Interviewer: The target is tRNA pseudouridine(55) synthase from a Euryarchaeota archaeon: MVHRKKVNEVKQSRSEKTYTIRFRGDGIDDQEKAEEAILSLSGQIIDQETPRRVSHRRASKTRRRKVTSIDKVSFDGEEIEVTLRCEAGTYVKELVHSDEGRTTPSVQSVLDADCEVIWLDVLEIHDD

The starting design is a 63-residue minibinder: QEEEEIITIRFNYDKYDYDDYDFDDDYDAILYARKLIKKLGKKYRFRIRFFADDENTIIIIIR

Backbone model:
Amino acid sequence: MVHRKKVNEVKQSRSEKTYTIRFRGDGIDDQEKAEEAILSLSGQIIDQETPRRVSHRRASKTRRRKVTSIDKVSFDGEEIEVTLRCEAGTYVKELVHSDEGRTTPSVQSVLDADCEVIWLDVLEIHDD
Amino acid sequence: QEEEEIITIRFNYDKYDYDDYDFDDDYDAILYARKLIKKLGKKYRFRIRFFADDENTIIIIIR
């Protein structure tokens, strides 16, 4: 209980993070349109309900989180890499795959295509 | 060009563990990895890789 509360305070008070996410997008016909759609999330505030994967140990609530910037989008066949910076406490996997609509908007929703995360890297923790 | 060292960490989410004890998401794993890297020295550059299909494994990639 104390550990969980302390972790949440660190997420909110201390650091934005830069991630690179690799995911597979099914049914993307136009990469230029897809890139524009993904970039449209830059600067947006998303709503994230508690992710399904952590619902057994996290309070059920909706969090508002800023996607501070999306810096890079690249395509490798059906796989896409996105580099983005976001507010502490953002669930980045769910930003990509939508978590059945628990995260809105999402990469999946703006692409209107099924998205499956493969991996993500934490590249930088911004200590401001 | 790519002389990277890899440390693989496996989290064991066992049913006899308390739920709030589990390493679960990127944030708790990031805090753990930062503490580990701090013991190794601040000179290392690193990134932390998470896998969607194996939530029990993270990789710390060190240069």
């Amino acid at each position: 209980m104390v550990h969980r509360k302390k972790v949440n305070e660190v997420k909110q008070s201390r650091s934005e993070k830069t991630y690179t996410i690799r995911f597979r997008g099914d049914g993307i016909d136009d990469q230029e349109k897809a890139e524009e759609a993904i970039l449209s999330l830059s600067g947006q505030i998303i709503d994230q309900e508690t992710p399904r994967r952590v619902s057994h140990r996290r309070a059920s609530k909706t969090r508002r989180r800023k996607v501070t910037s999306i810096d890079k989008v690249s395509f490798d066949g059906e796989e896409i890499e996105v580099t983005l910076r976001c507010e502490a406490g953002t669930y980045v996997k769910e930003l990509v795959h939508s978590d059945e609509g628990r995260t809105t908007p999402s990469v999946q929703s703006v692409l209107d295509a099924d998205c499956e995360v493969i991996w993500l890297d934490v590249l930088e923790i911004h200590d401001d | 060009q790519e002389e990277e060292e890899i440390i693989t960490i496996r989290f064991n989410y066992d049913k006899y563990d308390y739920d709030d004890y589990d390493f679960d998401d990127d944030y708790d794993a990031i805090l753990y990895a930062r503490k580990l890297i701090k013991k190794l020295g601040k000179k290392y550059r690193f990134r932390i890789r998470f896998f969607a299909d194996d939530e029990n494994t993270i990789i710390i990639i060190i240069r």

Where do they meet?

Designer: The binder's second strand pairs with the target strand around Trp119 to Leu123, while its first helix touches target Val10, Lys17 and Ile125. An acidic binder loop lies by the target's basic loop around Arg53. Every structure here, and every gain, loss or neutral effect, is a computational estimate rather than a measurement.

Interviewer: With R34Y+F46E, is predicted binding tightened or loosened?

Designer: Loosened, by the look of it. Binder Arg34 forms a salt bridge with target Asp127, and binder Phe46 grazes target Leu123. The variant has no reliable placement. Glutamate may suit that hydrophobic neighbour poorly, but the replacements aren't separated.

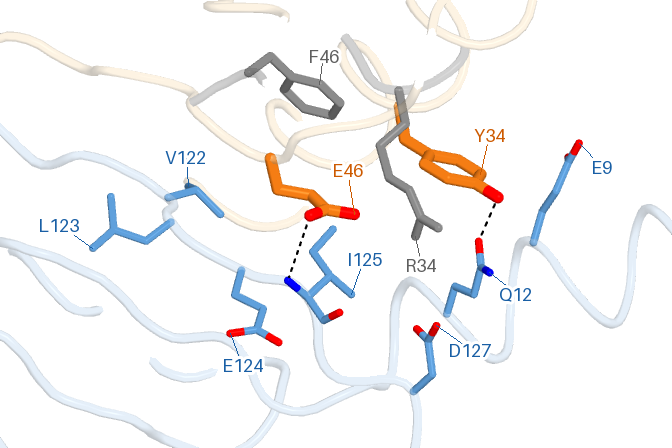
R34Y+F46E near target Leu123, Ile125 and Asp127, with old side chains gray, new ones orange and target residues blue. In every panel, a dashed line is a polar contact in that particular model; the text counts only contacts that most of the models share.

Interviewer: Is D26L predicted to strengthen or weaken binding?

Designer: To weaken it. Asp26, in the binder's helix, has no lasting target contact, and the variant's position is uncertain, so contacts don't explain this.

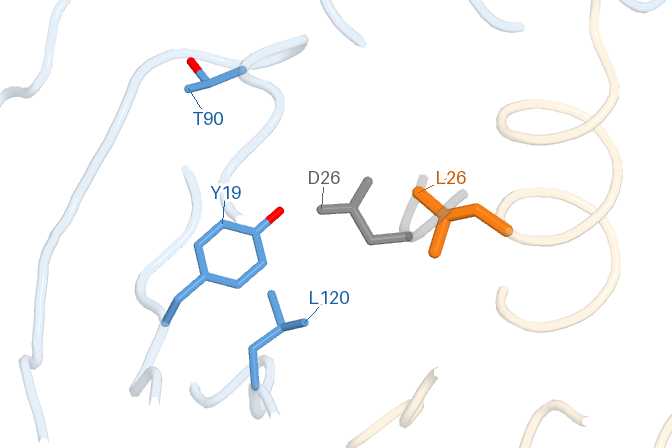
D26L overlaid on the earlier pose, with target Tyr19, Thr90 and Leu120.

Interviewer: Gain, loss or no change from Y27F?

Designer: No real change is predicted, so the starting design stays. Binder Tyr27 hydrogen-bonds to the backbone of target Val10 and Lys11. Phenylalanine loses those bonds but still rests on Val10, suggesting the ring suffices here.

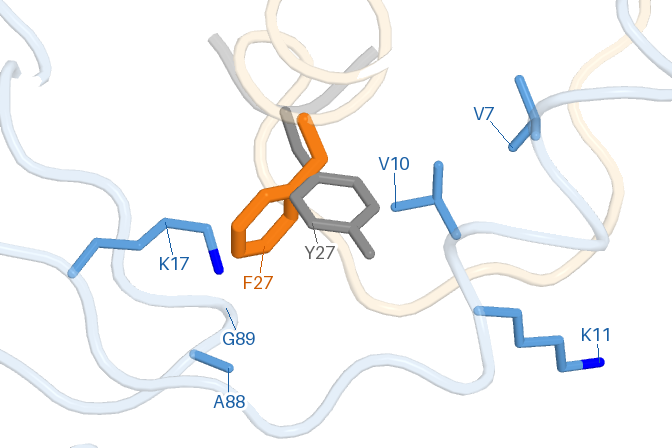
Y27F with target Val10 and Lys11.

Interviewer: Does I48A reduce predicted affinity?

Designer: Yes. Binder Ile48 pairs backbone to backbone with target Val122. Alanine could make that bond too, yet no clear pose emerges, so the larger, branched side chain may support the strand.

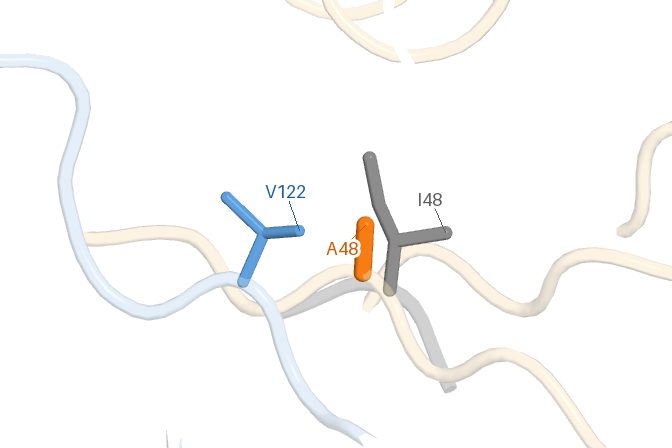
I48A with target Val122.

Interviewer: With D14H+D24N+A52D, does binding tighten or loosen?

Designer: It's expected to loosen, and the placement becomes unreliable. Of these binder loop residues, Asp14 has no steady partner, Asp24 brushes target Arg58, and Ala52 sits against target Val117 while bonding to Ile118's backbone. A charge there could be awkward, though any of the three may contribute.

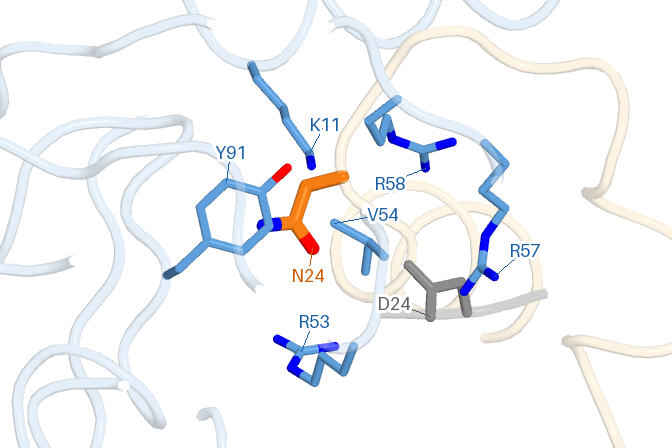
D24N overlaid on the earlier pose, with target Arg53, Arg58 and Tyr91.

Interviewer: Should D20M+R47Y strengthen or weaken binding?

Designer: Weaken it, in the prediction. Binder Asp20 holds no target contact, but Arg47 lies against target Leu123 and forms a salt bridge with Asp121. The variant has no dependable pose, plausibly because tyrosine cannot supply that charge pairing.

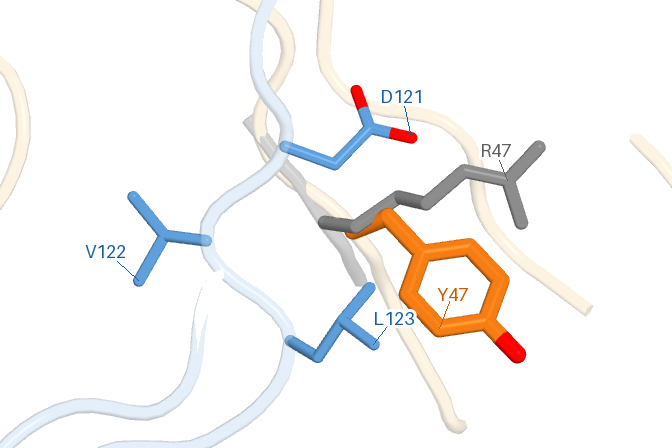
R47Y with target Asp121, Val122 and Leu123.

Interviewer: Gain, loss or no change from F23Y+F51L?

Designer: A predicted gain, and this becomes the working design. Binder Tyr23 now brushes target Arg58 and Tyr91, while Leu51 trades phenylalanine's packing on target Trp119 for lighter touches. Binder Asp24 and Glu55 gain salt bridges to target Lys17 and Arg57 respectively, and binder Tyr18 settles against Arg57. Binder Arg34 loses its bridge, and Phe50 its packing on target Leu120. Better charge pairing may explain the gain, but neither replacement can be credited alone.

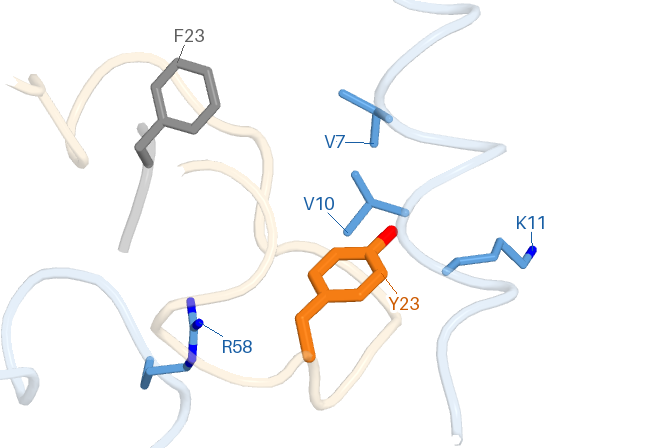
F23Y, the old binder overlaid on the new pose, with target Val10, Lys11 and Arg58.

Interviewer: Does D24W+L51P+E55Q reduce computed affinity?

Designer: Yes, greatly, leaving no trustworthy pose. It removes the charges that pair binder Asp24 with target Lys17, and binder Glu55 with target Arg53 and Arg57. Proline may also distort the pairing strand.

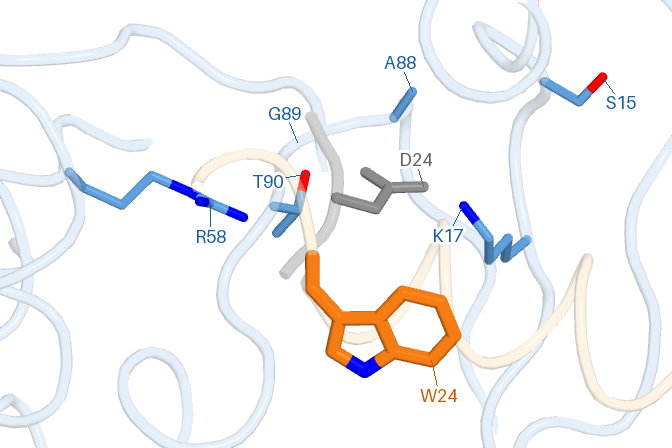
D24W overlaid on the earlier pose, with target Lys17, Ala88 and Gly89.

Interviewer: With D14Q+D25A+D28H, is modelled binding tighter or looser?

Designer: Looser, and the binder shifts. Its Asp25 bridges target Arg53, Arg57 and Arg58, whereas alanine merely grazes Arg58. Binder positions 14 and 28 have little or no contact either way, so those lost bridges are the likeliest cause, though unproven.

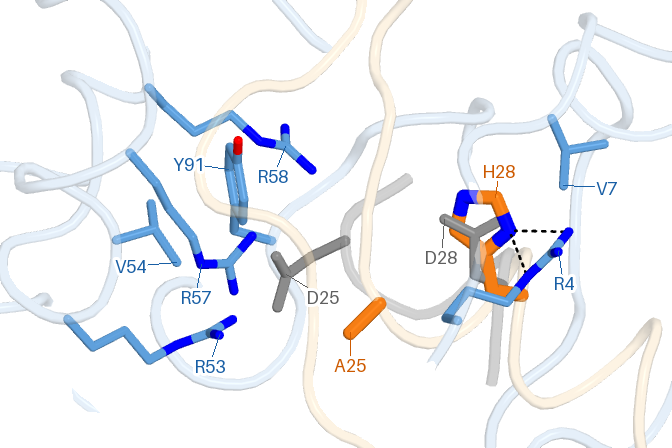
D25A+D28H with target Arg53, Arg57 and Arg58.

Interviewer: Is F50Y predicted to strengthen or weaken binding?

Designer: To weaken it. Tyrosine keeps the backbone bond to target Leu120 and even adds packing there, but binder Tyr18 and Glu55 lose contacts with target Arg57. Perhaps accommodating the hydroxyl in this hydrophobic spot disturbs the loops.

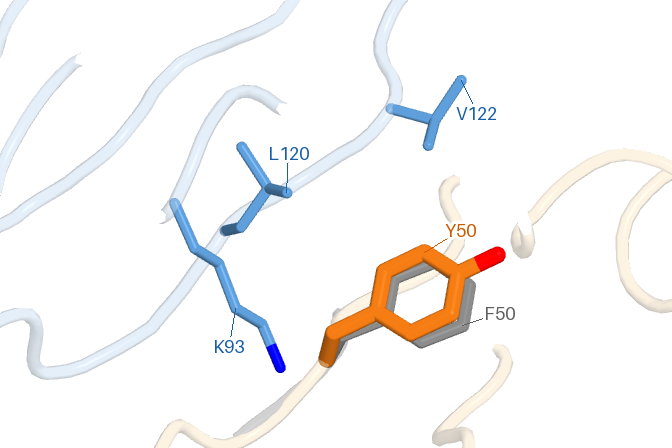
F50Y with target Lys93, Leu120 and Val122.

Interviewer: Gain, loss or no change from K15G+I48N?

Designer: A large predicted loss, with no settled placement. Binder Lys15 only skims target Met1, while Ile48 pairs with target Val122. As with alanine, losing hydrophobic bulk at 48 may undermine the strand, and glycine could loosen the loop too.

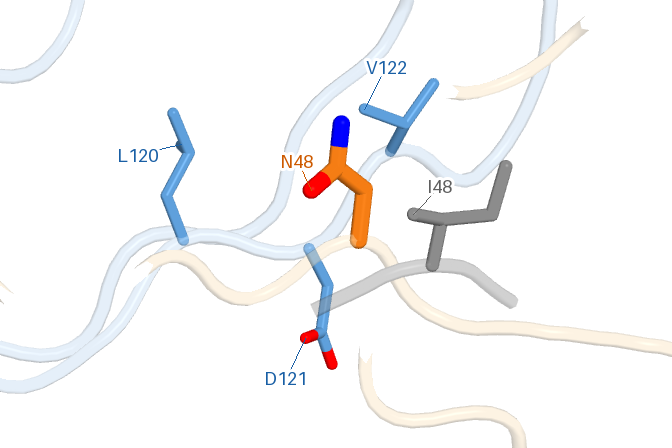
I48N overlaid on the earlier pose, with target Leu120, Asp121 and Val122.

Interviewer: Does Y27R reduce expected affinity?

Designer: It does. Binder Tyr27 now rests on target Ser13, whereas arginine only skims Glu9 through Gln12, and binder Glu55 loses its bridge to target Arg57. Since phenylalanine is tolerated, this position seems to prefer an aromatic ring.

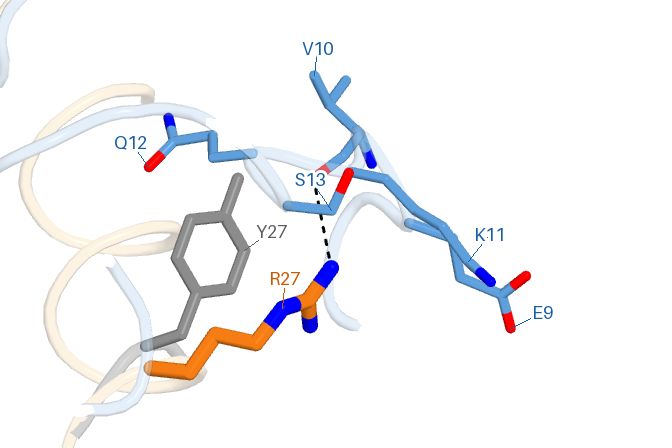
Y27R with target Glu9 through Ser13.

Interviewer: With Y21Q+K35Y+E55D, is binding tightened or loosened?

Designer: Loosened, as modelled. Binder positions 21 and 35 have no steady target contact before or after. The shorter Asp55 keeps target Arg53 but swaps Arg57 for Lys93, and binder Tyr18 also leaves Arg57. Glutamate's reach may matter, although this step doesn't isolate it.

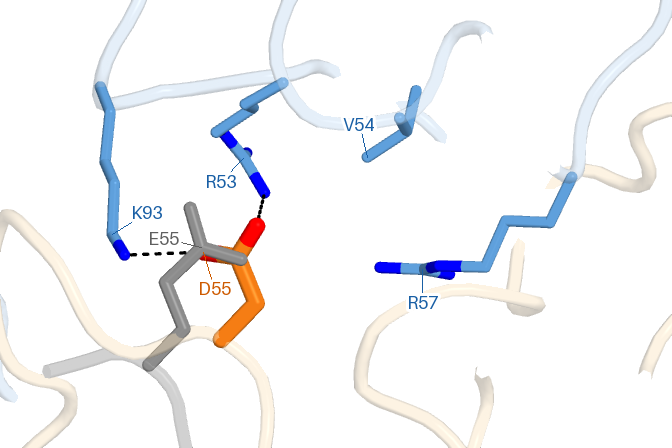
E55D with target Arg53, Arg57 and Lys93.

Interviewer: Is F46W predicted to strengthen or weaken binding?

Designer: To strengthen it, so it joins the working design. Phe46, on the binder's pairing strand, has no steady target contact by now. Tryptophan lightly reaches target Val122, Leu123 and Ile125, and its larger ring probably covers more of that hydrophobic patch.

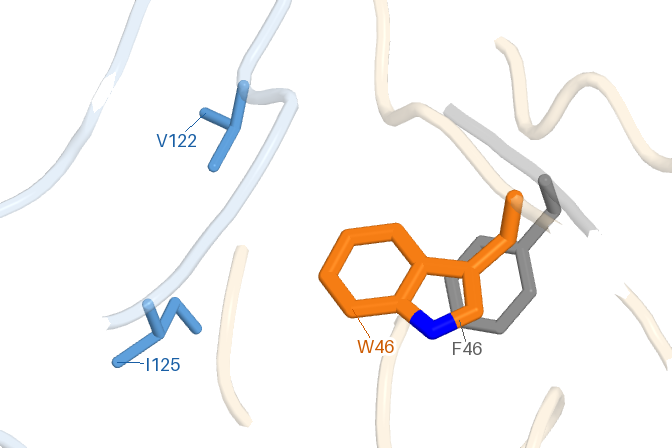
F46W with target Val122 and Ile125.

Interviewer: Gain, loss or no change from R63Q?

Designer: A computed loss. Neither residue, at the end of the binder's third strand, holds a target contact. Binder Lys35 comes near target Lys5, a possible repulsion, but the cause is unclear.

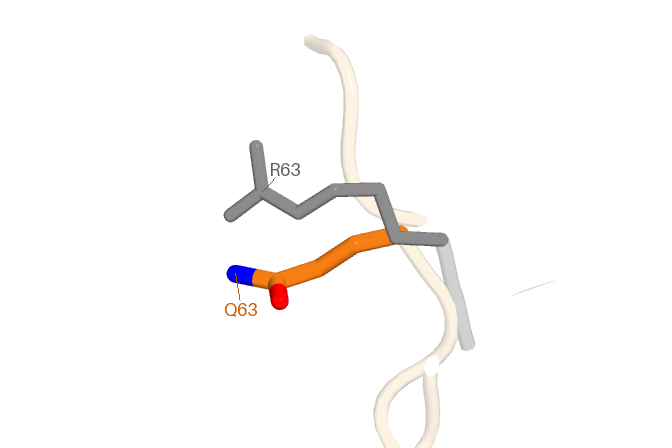
R63Q, with no target residue close enough to draw.

Interviewer: Does D22E+R34L+L36I reduce predicted affinity?

Designer: No, it raises it, and all three are kept. Binder Asp22 bridges target Lys61, Arg63 and Arg65, while glutamate retains only Arg65. In the binder's helix, Leu34 touches target Ile125 more lightly than arginine, and position 36 stays out of contact. However, the pose shifts, bringing binder Trp46 against target Val122 and Leu123, and binder Tyr27 against target Gln12. That packing may outweigh the lost bridges, whichever replacements bring it about.

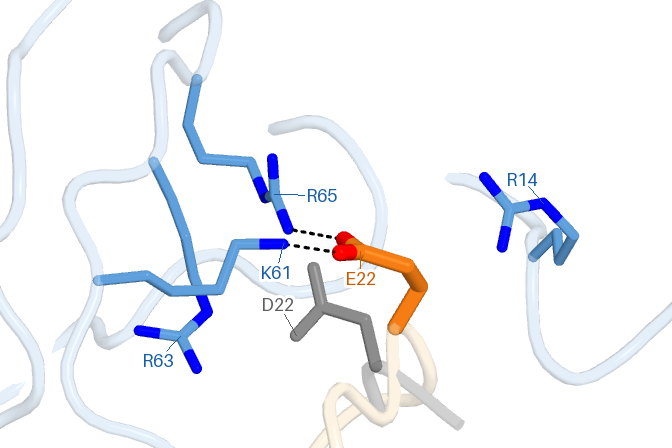
D22E with target Lys61, Arg63 and Arg65.

Interviewer: With D17F+D28G, is modelled binding tightened or loosened?

Designer: Seemingly neither, so the working design stays. Binder Asp17 only grazes target Arg57 and Arg58, phenylalanine finds no partner, and position 28 has none either way.

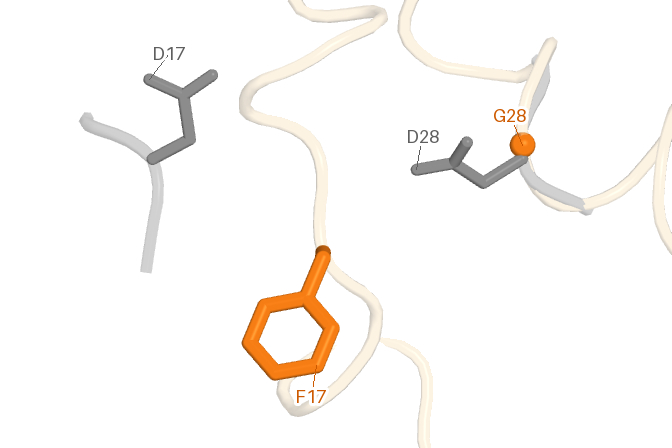
D17F+D28G, the old binder overlaid on the new pose, with no target residue close enough to draw.

Interviewer: Does F11Y+N12D strengthen or weaken binding?

Designer: Neither; predicted binding stays about the same, and the pair isn't kept. Both binder loop positions remain without steady target contacts. Elsewhere, binder Leu31 gains packing on target Glu9, while binder Arg47 loses its packing on target Asp121.

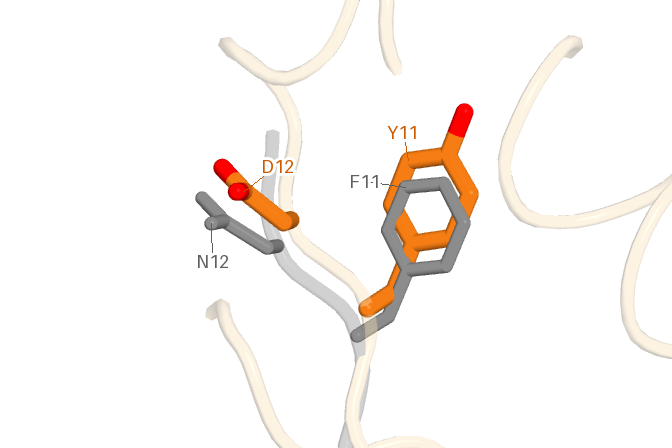
F11Y+N12D, with no target residue close enough to draw.

Interviewer: Which design comes out best overall?

Designer: The one carrying D22E+F23Y+R34L+L36I+F46W+F51L, predicted to bind far better than the start, with a confidently modelled interface: QEEEEIITIRFNYDKYDYDDYEYDDDYDAILYALKIIKKLGKKYRWRIRFLADDENTIIIIIR

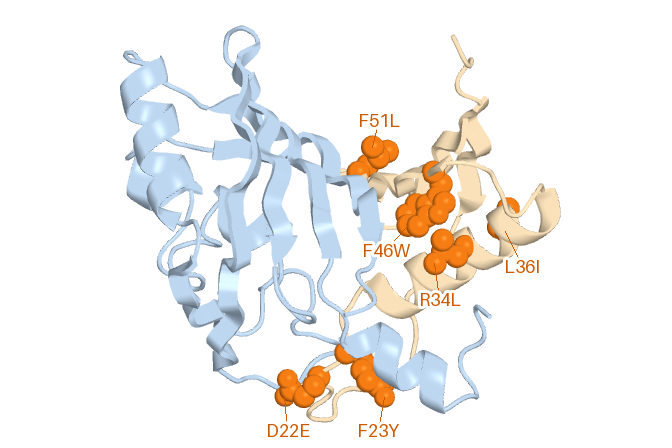
The whole final complex, target pale blue and binder pale orange, with side chains that differ from the start as orange spheres.

Interviewer: What does this target want from a binder?

Designer: The predictions favor a strand whose backbone at binder positions 48, 50 and 52 pairs with target Val122, Leu120 and Ile118. Along it, they favor tryptophan at 46 for the hydrophobic patch, isoleucine at 48, phenylalanine at 50, and arginines at 47 and 49 facing target Asp121.

They also favor acidic binder loops: Asp24 for target Lys17, Glu22 for target Arg65, and Asp25 and Glu55 for target Arg53 and Arg57. In the binder's helix, an aromatic ring suits position 27, and Ile30 rests on target Lys17 and Val122.

They disfavor a small or polar residue at binder position 48, tyrosine at 50, arginine at 27 and, judging from combined replacements, proline in the strand or neutralizing the acids at 24, 25 and 55. Even binder Asp26 and Arg63, which lack steady target contacts, are best left in place.